# Side-chain changes in a nanobody designed against ECT2

The target was Protein ECT2 from Gnathostomata, possibly a single domain of it.

Target sequence: MHHHHHHSSGRENLYFQGVPPFQDCILSFLGFSDEEKTNMEEMTEMQGGKYLPLGDERCTHLVVEENIVKDLPFEPSKKLYVVKQEWFWGSIQMDARAGETMYLYEKANTPE

Starting nanobody, numbered sequentially along its chain: EVQLVESGGGLVQAGGSLRLSCVASGIIVEITPLAWYRQPPGNERDWVATIYKGIIRYADSVKGRFTVSRDNAKNTLYLQMNSLEPEDTATYYCWDPSNKIWGQGTLVTVSS

The predicted pose of the binder on its target:
């Protein structure tokens, strides 16, 4: 019989839900209107992630609207995932972080 | 195969109302991130609203006048447009960003 003094006994049966899609992700956005970007930033937080301004070196991902963005305004580091918005929305839909390599933003004639 | 089919567009006088429908197949509307966009004649597509489960966000230009809803039994997304203005004239599209699928669009013309 557990005492109620610490409220610990009931929590023994709780599961954490699955890992949120953007846990440990720090996103930035390029090629979206201000309203679109605000919506996506709020969704980022709801899905366990963080966001920072374009170009911040702490970002793990840059999410691009490929129909608007034809060139990046800076040279991304090799550690930055530059992904199409399908990665973002697809991760939300599947309730899990999608694999980035399936959604990489393509620069002209630079495969690999 | 994912398909989105919009309907309900037409000619309406300023101050009037219309309800647009987007019938989906190949996805479940209740759990899929979906959006409404519009493209005014001669202009780029503008974001109107996004819905994901119980979360709905609107562009400032339509907030308070437009309402997104859905009928899960019919797998259909709706856009109720009230207090229409000539600036609302556009082709309206339903959008599934996860699968990169646009509907064919439905034309709304608001006359003064």
């Amino acid at each position: 019989m557990h005492h109620h003094h610490h409220h610990s006994s009931g929590r023994e049966n709780l599961y954490f839900q699955g890992v949120p899609p953007f846990q440990d992700c720090i996103l930035s956005f390029l090629g979206f209107s201000d309203e679109e970007k605000t919506n996506m930033e709020e969704m980022t937080e709801m899905q366990g992630g963080k966001y920072l301004p374009l170009g911040d070196e702490r970002c793990t991902h840059l999410v691009v609207e490929e129909n608007i963005v034809k060139d990046l305004p800076f040279e991304p580091s090799k550690k930055l995932y530059v992904v199409k918005q399908e990665w973002f929305w697809g991760s939300i839909q599947m309730d899990a972080r999608a694999g980035e390599t399936m959604y990489l933003y393509e620069k002209a004639n630079t495969p690999e | 195969e994912v398909q989105l089919v919009e309907s309900g567009g037409g000619l309406v006088q300023a101050g009037g109302s219309l309800r647009l429908s987007c019938v989906a197949s190949g996805i479940i509307v209740e759990i899929t991130p979906l959006a409404w966009y519009r493209q005014p004649p001669g202009n780029e597509r503008d974001w109107v609203a996004t819905i994901y489960k119980g979360i709905i966000r609107y562009a400032d230009s339509v907030k308070g006048r437009f309402t997104v809803s859905r009928d899960n039994a019919k797998n259909t997304l709706y856009l109720q447009m009230n207090s229409l203005e000539p600036e609302d004239t556009a082709t309206y599209y339903c959008w599934d960003p996860s699968n990169k699928i646009w509907g064919q669009g439905t034309l709304v013309t608001v006359s003064s």

All structures and all effects of sequence changes were computed predictions rather than measurements.

## 1. p.Thr32Leu

The starting design served as the first reference. In its CDR1, Thr32 hydrogen-bonded to the target's Gln93. From what the model said, p.Thr32Leu likely diminished binding greatly, and the reference stayed. No reliable complex emerged. Leucine lacks threonine's hydroxyl and is larger, and either difference may have suited this polar neighbor poorly.

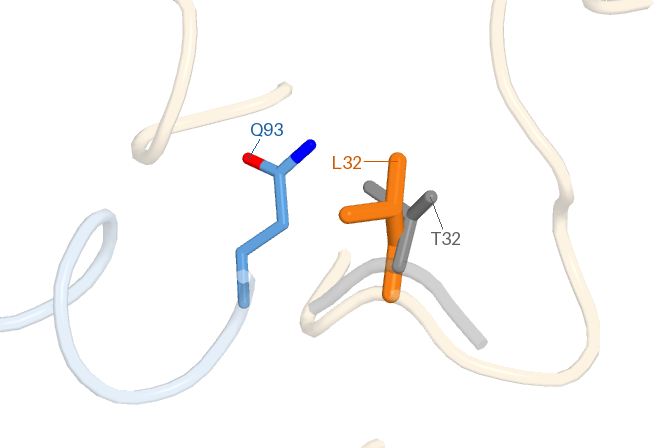
Close-up of p.Thr32Leu near Gln93, with the old side chain gray, the new one orange and target residues blue. Here and below, any dashes link polar atoms that lie close in one sampled model; the text counts only contacts that most of the models share.

## 2. p.Arg57Thr

The binder's Arg57, in CDR2, lay against the target's Asn39 and formed a salt bridge with its Glu42. Once p.Arg57Thr was adopted, the binder was predicted to bind far more loosely, so arginine stayed. The variant could not be placed with confidence. Short, uncharged threonine probably could not replace arginine's reach toward this acidic helix.

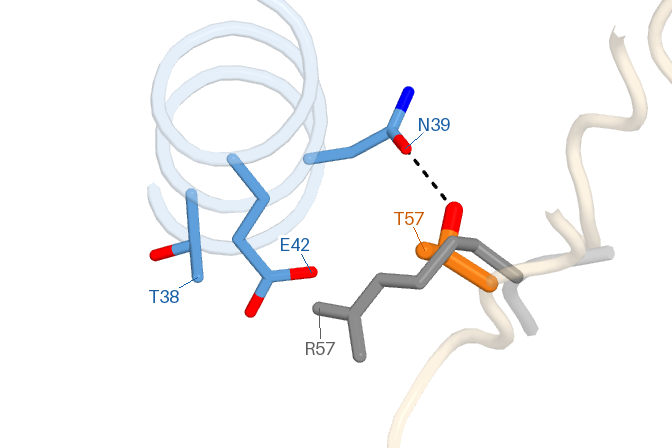
The p.Arg57Thr change beside the target's Thr38, Asn39 and Glu42.

## 3. p.Pro33Tyr

Pro33 in the binder's CDR1 rested on the target's Trp89 and Gln93. For predicted binding, p.Pro33Tyr was strongly detrimental, and it was dropped. The binder's position became uncertain, perhaps because tyrosine's large ring did not fit where compact proline had sat.

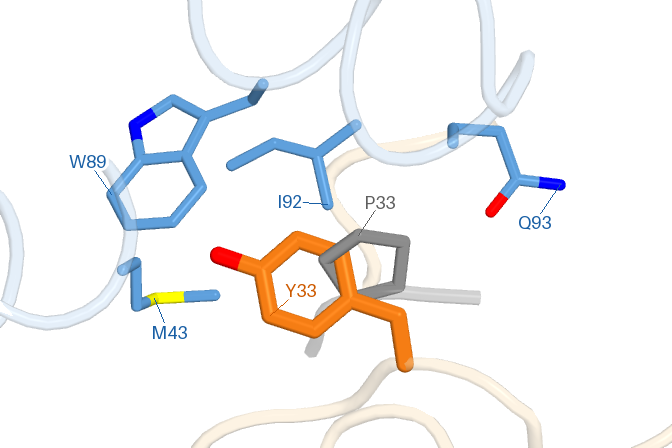
The p.Pro33Tyr change with the target's Met43, Trp89, Ile92 and Gln93.

## 4. p.Ala59Tyr

The binder's Ala59, in CDR2, only grazed the target's Glu35. With p.Ala59Tyr, the binder was expected to grip the target much worse, and alanine was retained. There was no dependable pose to inspect. A residue with little contact can still have little room, and the ring may have crowded Glu35 or the binder itself.

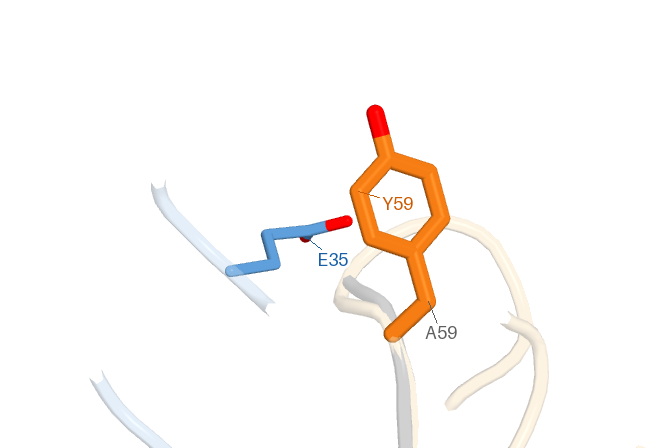
The p.Ala59Tyr variant laid onto the reference pose, near the target's Glu35.

## 5. p.Pro33Val

This design returned to the binder's Pro33 and its contacts with the target's Trp89 and Gln93. In the prediction, p.Pro33Val strongly favored binding, and the design became the reference.

Valine kept both contacts and added a backbone hydrogen bond to Gln93. Elsewhere, the binder's Thr32 and Tyr52 settled against Gln93 and its Arg57 against the target's Met43, while its Ser98 lost a hydrogen bond to the Trp89 backbone. Unlike proline, valine has a backbone NH, which may explain the new bond. Tyrosine has one too, so compact size probably mattered as well.

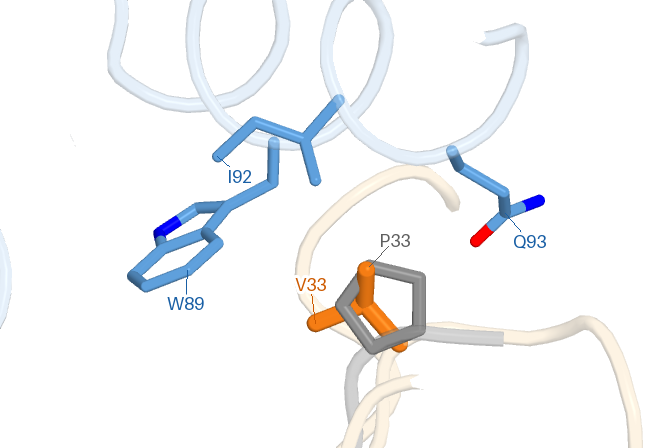
The p.Pro33Val change next to the target's Trp89, Ile92 and Gln93.

## 6. p.Tyr52Asp

Tyr52 in the binder's CDR2 leaned on the target's Ile92 and Gln93 and hydrogen-bonded to the Ile92 backbone. From what the model said, p.Tyr52Asp likely weakened binding severely, and tyrosine stayed. No trustworthy arrangement was found. Aspartate presumably failed to cover nonpolar Ile92 while bringing negative charge to an already acidic surface.

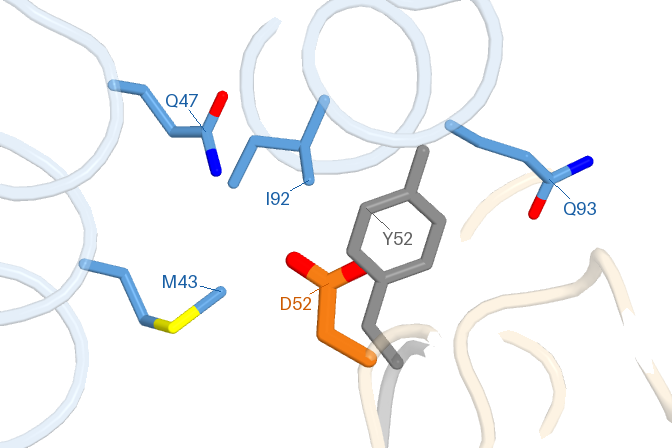
The p.Tyr52Asp variant laid onto the reference pose, with the target's Met43, Gln47, Ile92 and Gln93.

## 7. p.Ala59Trp

The binder's Ala59 still just brushed the target's Glu35. Once p.Ala59Trp was introduced, the binder was computed to bind far more loosely, leaving the reference in place. As with tyrosine, the complex could not be modelled confidently. Together, these results suggested that the position had no room for a large aromatic side chain.

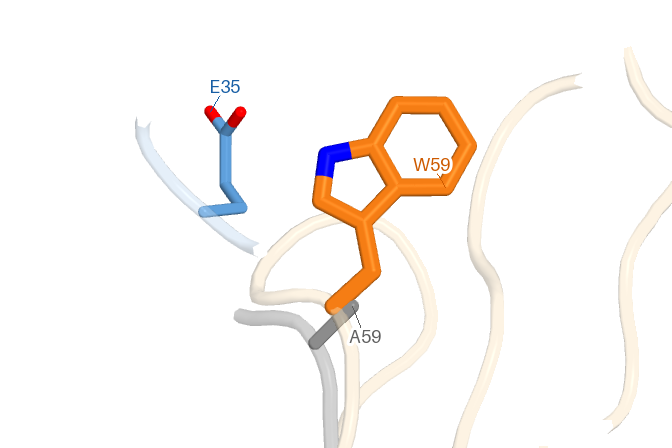
The p.Ala59Trp change near the target's Glu35.

## 8. p.Pro97Leu

Pro97 in the binder's CDR3 sat against the target's Trp89. For modelled binding, p.Pro97Leu was highly detrimental, so proline remained. The variant had no well-defined placement. Proline rings pack well on aromatic faces and restrain the backbone, and leucine may have sacrificed both the fit and the loop's shape.

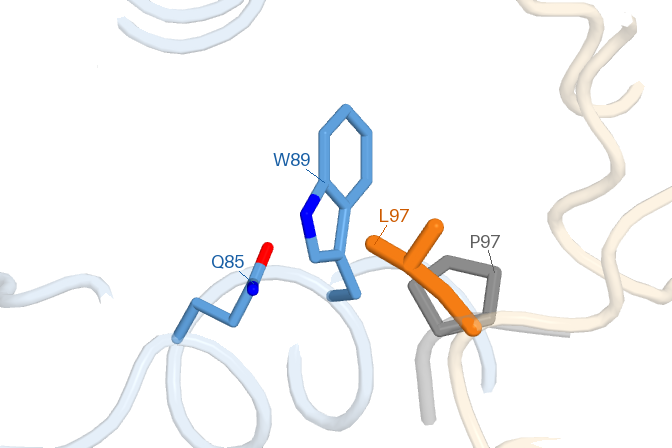
The p.Pro97Leu change beside the target's Gln85 and Trp89.

## 9. p.Asp96Asn

The binder's Asp96, also in CDR3, had no consistent contact with the target. With p.Asp96Asn, the binder was predicted to grip worse, and the change was discarded. Asparagine made only glancing contact with the target's Gln93, which did not explain the loss. The carboxylate may have helped organize the binder's own loop.

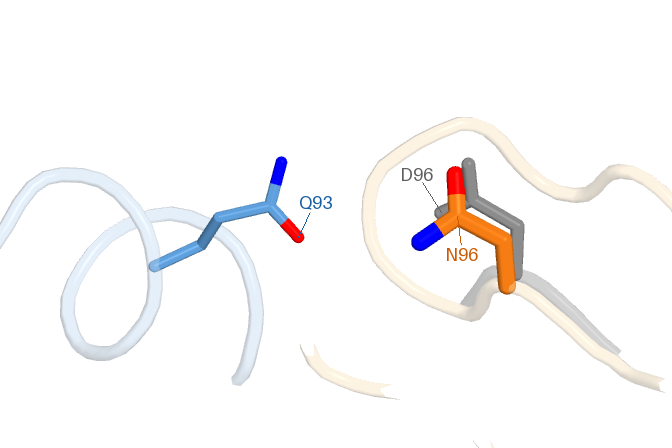
The p.Asp96Asn change near the target's Gln93.

## 10. p.Ser98Val

Ser98 in the binder's CDR3 touched the target's Trp89 and hydrogen-bonded to its Gln93. Within this loop, p.Ser98Val was computed to favor binding strongly, and it joined Val33 in a new reference.

Valine gave up the hydrogen bond but nestled against the target's Trp89, Gly90 and Gln93. Glycine has no side chain, so it leaves a shallow hollow on a helix. Filling that hollow with a small nonpolar group was probably worth more than serine's polar contact.

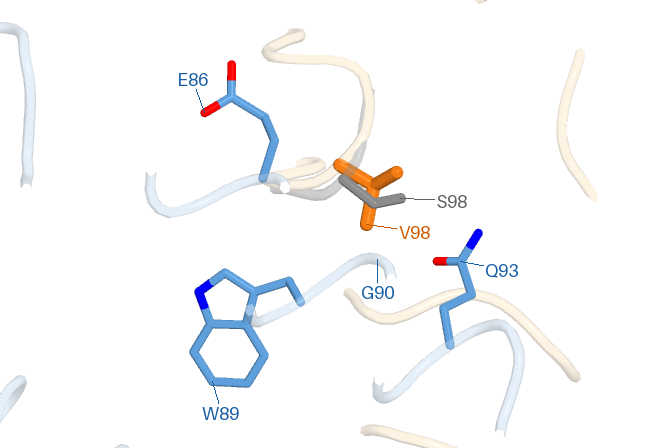
The p.Ser98Val change with the target's Glu86, Trp89, Gly90 and Gln93.

## 11. p.Ile56Thr

The binder's Ile56, in CDR2, made no lasting contact with the target. From what the model said, p.Ile56Thr likely had little effect on binding, and the reference kept isoleucine. Threonine also stayed clear of the target. Both residues branch at the beta carbon, so the local backbone may have been little disturbed.

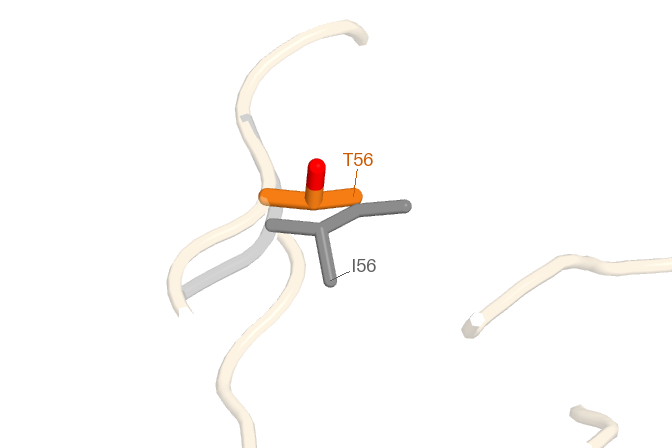
The p.Ile56Thr change, with no target residue close enough to be drawn.

## 12. p.Tyr52Asp

This change was repeated on the reference carrying Val98. Here the binder's Tyr52 touched the target's Ile92 and Gln93 and hydrogen-bonded to both Asp95 and the Ile92 backbone. Once p.Tyr52Asp was in place, the binder was expected to bind much more loosely, and tyrosine was kept.

The pose shifted, and aspartate retained only the contact with Ile92. Losing the ring and placing a carboxylate near the target's Asp95 probably both contributed.

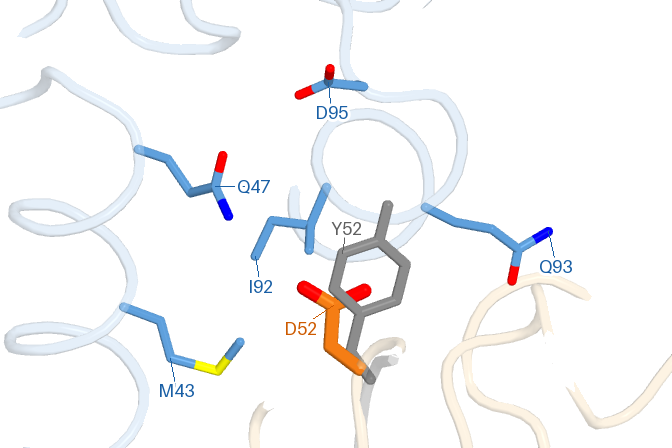
The p.Tyr52Asp change among the target's Met43, Gln47, Ile92, Gln93 and Asp95.

## 13. p.Ile55Gly

Ile55 in the binder's CDR2 rested against the target's Met46. For predicted binding, p.Ile55Gly was beneficial, and this design became the reference, carrying Val33, Val98 and Gly55.

Glycine itself made no persistent contact. The binder's Tyr52 now lay against the target's Met43, having lost its packing on Gln93 and its hydrogen bond to the Ile92 backbone. These exchanges did not clearly explain the gain. Glycine tolerates backbone angles that isoleucine does not, so it may have relaxed the CDR2 turn.

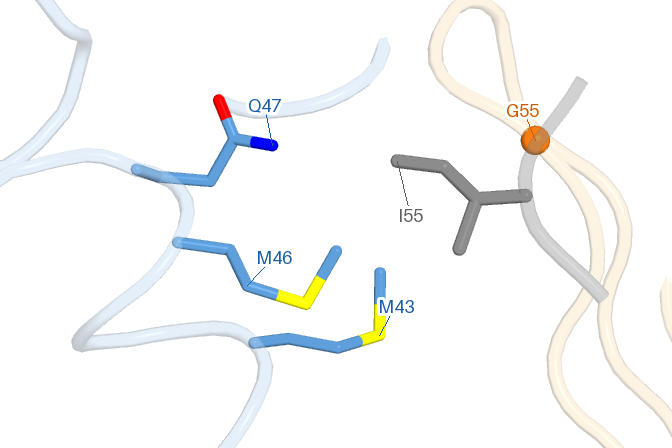
The p.Ile55Gly change near the target's Met43, Met46 and Gln47.

## 14. p.Tyr52Trp

The binder's Tyr52 now spanned the target's Met43 and Ile92. With p.Tyr52Trp, the binder was modelled as gripping about the same, so the reference was unchanged.

Tryptophan kept those contacts and reached the target's Met46, but the binder's Lys53 lost its salt bridge to the target's Asp95. The gain and loss may have cancelled. Given the aspartate results, this nonpolar patch appeared to suit an aromatic ring of either size.

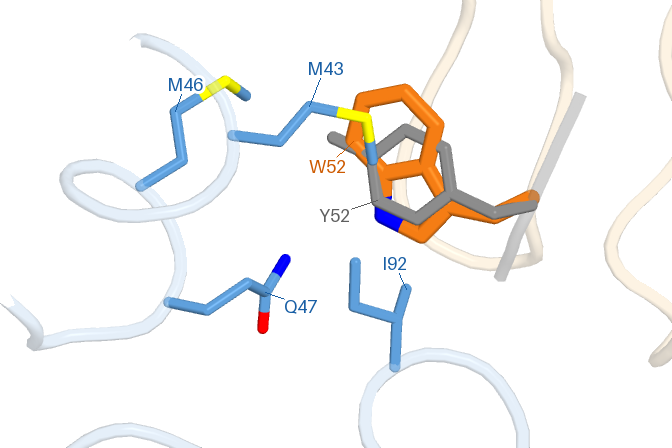
The p.Tyr52Trp change with the target's Met43, Met46, Gln47 and Ile92.

## 15. p.Lys100Ser

Lys100 in the binder's CDR3 formed salt bridges with the target's Glu66 and Glu86 and lay along Glu86. At this site, p.Lys100Ser had a roughly neutral influence on predicted binding, and lysine stayed.

Serine hydrogen-bonded to Glu86. The binder's Trp95 and Val98 picked up contacts with the target's Gln85 and Gln93, respectively, while its Trp47 lost contact with the target's Glu36. The new interactions may have compensated, or the salt bridges may have contributed little, as is common when they are exposed to water.

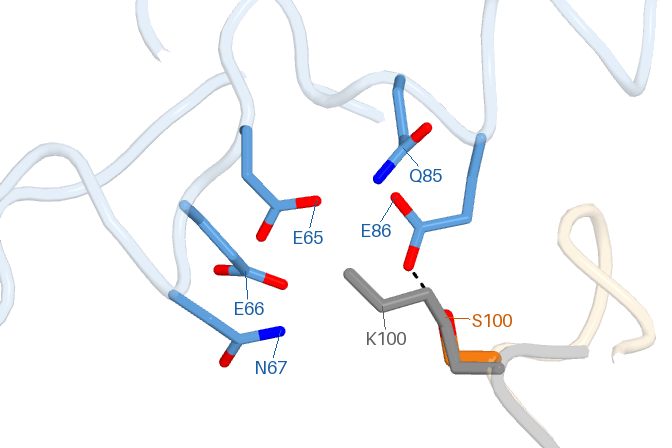
The p.Lys100Ser change beside the target's Glu65, Glu66, Asn67, Gln85 and Glu86.

## 16. p.Val33Pro

The binder's Val33 sat on the target's Trp89 and Gln93, with a backbone hydrogen bond to Gln93. From what the model said, restoring the original residue through p.Val33Pro likely diminished binding, and valine was retained.

Proline still touched both residues, but the hydrogen bond disappeared. The binder's Thr32 lost contact with Gln93, while its Val98 gained it. This reversal supported the inference that a free backbone NH mattered here.

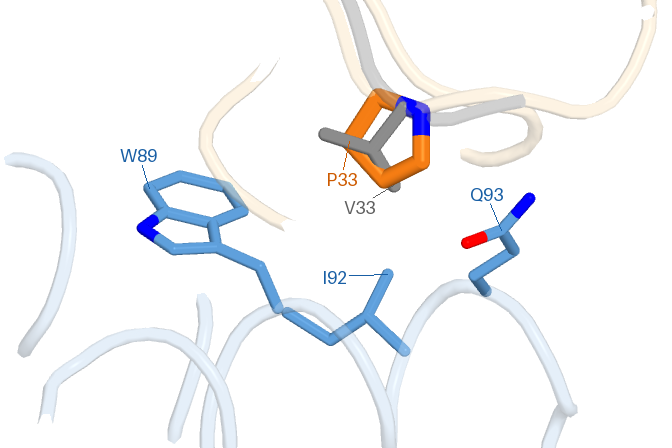
The p.Val33Pro change next to the target's Trp89, Ile92 and Gln93.

## 17. p.Ile31Thr

Ile31 in the binder's CDR1 only skimmed the target's Gln93. Once p.Ile31Thr was made, the binder was predicted to bind much as before, and the reference stood. Threonine's contact was equally faint, suggesting that added polarity mattered little at this edge of the interface.

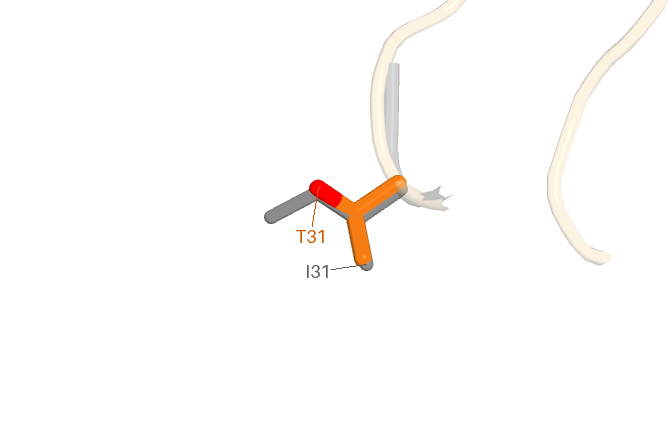
The p.Ile31Thr change, with no target residue near enough to be shown.

## 18. p.Ile31Leu

This design again replaced the binder's Ile31, with its marginal contact to the target's Gln93. For computed binding, p.Ile31Leu was essentially neutral, and isoleucine stayed. Leucine likewise hardly reached Gln93. The position was probably too peripheral for side-chain branching to matter.

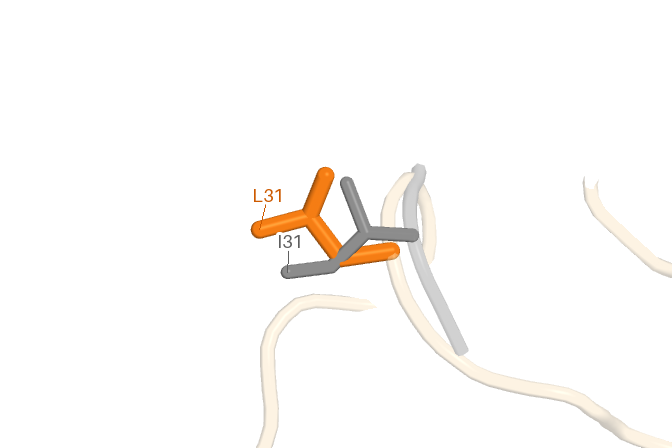
The p.Ile31Leu change, with no target residue within drawing range.

## The resulting nanobody and what ECT2 wanted

The best overall was design 13, combining p.Pro33Val, p.Ser98Val and p.Ile55Gly. It was predicted to bind far better than the starting nanobody, with a confidently modelled interface.

Final sequence: EVQLVESGGGLVQAGGSLRLSCVASGIIVEITVLAWYRQPPGNERDWVATIYKGGIRYADSVKGRFTVSRDNAKNTLYLQMNSLEPEDTATYYCWDPVNKIWGQGTLVTVSS

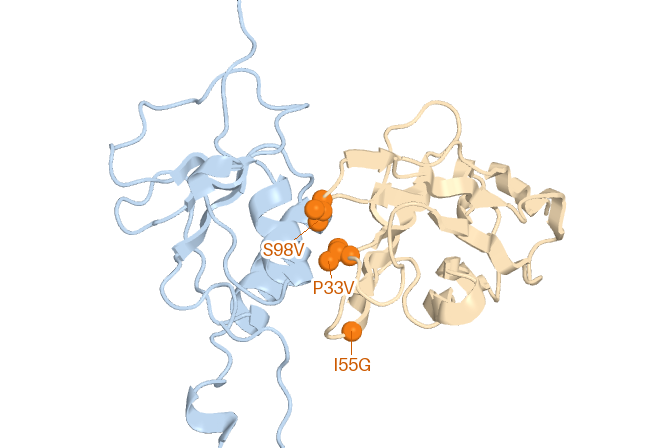
The whole final complex, with the target pale blue, the binder pale orange and side chains differing from the start as orange spheres.

The predictions favored compact nonpolar residues around the target's Trp89, Gly90 and Gln93. On the binder, these were Val33 with its backbone NH, Pro97 and Val98, with Thr32 alongside. They also favored an aromatic ring at binder position 52 over the target's Met43 and Ile92, glycine at nearby position 55, and long, positive Arg57 facing the target's Asn39 and Glu42.

The binder's Tyr37, Trp47 and Asp60 met the target's helix around Glu35 to Asn39, and its Thr50 touched Trp89, but none was varied. Its salt bridges from Lys53 and Lys100 looked negotiable, since designs lacking either fared about the same. Binder positions 31 and 56 tolerated the changes tried.

The predictions argued against large aromatics at binder positions 33 and 59, leucine at 32 or 97, aspartate at 52, threonine at 57 and asparagine at 96. Overall, they favored close fit and a suitable backbone over added bulk.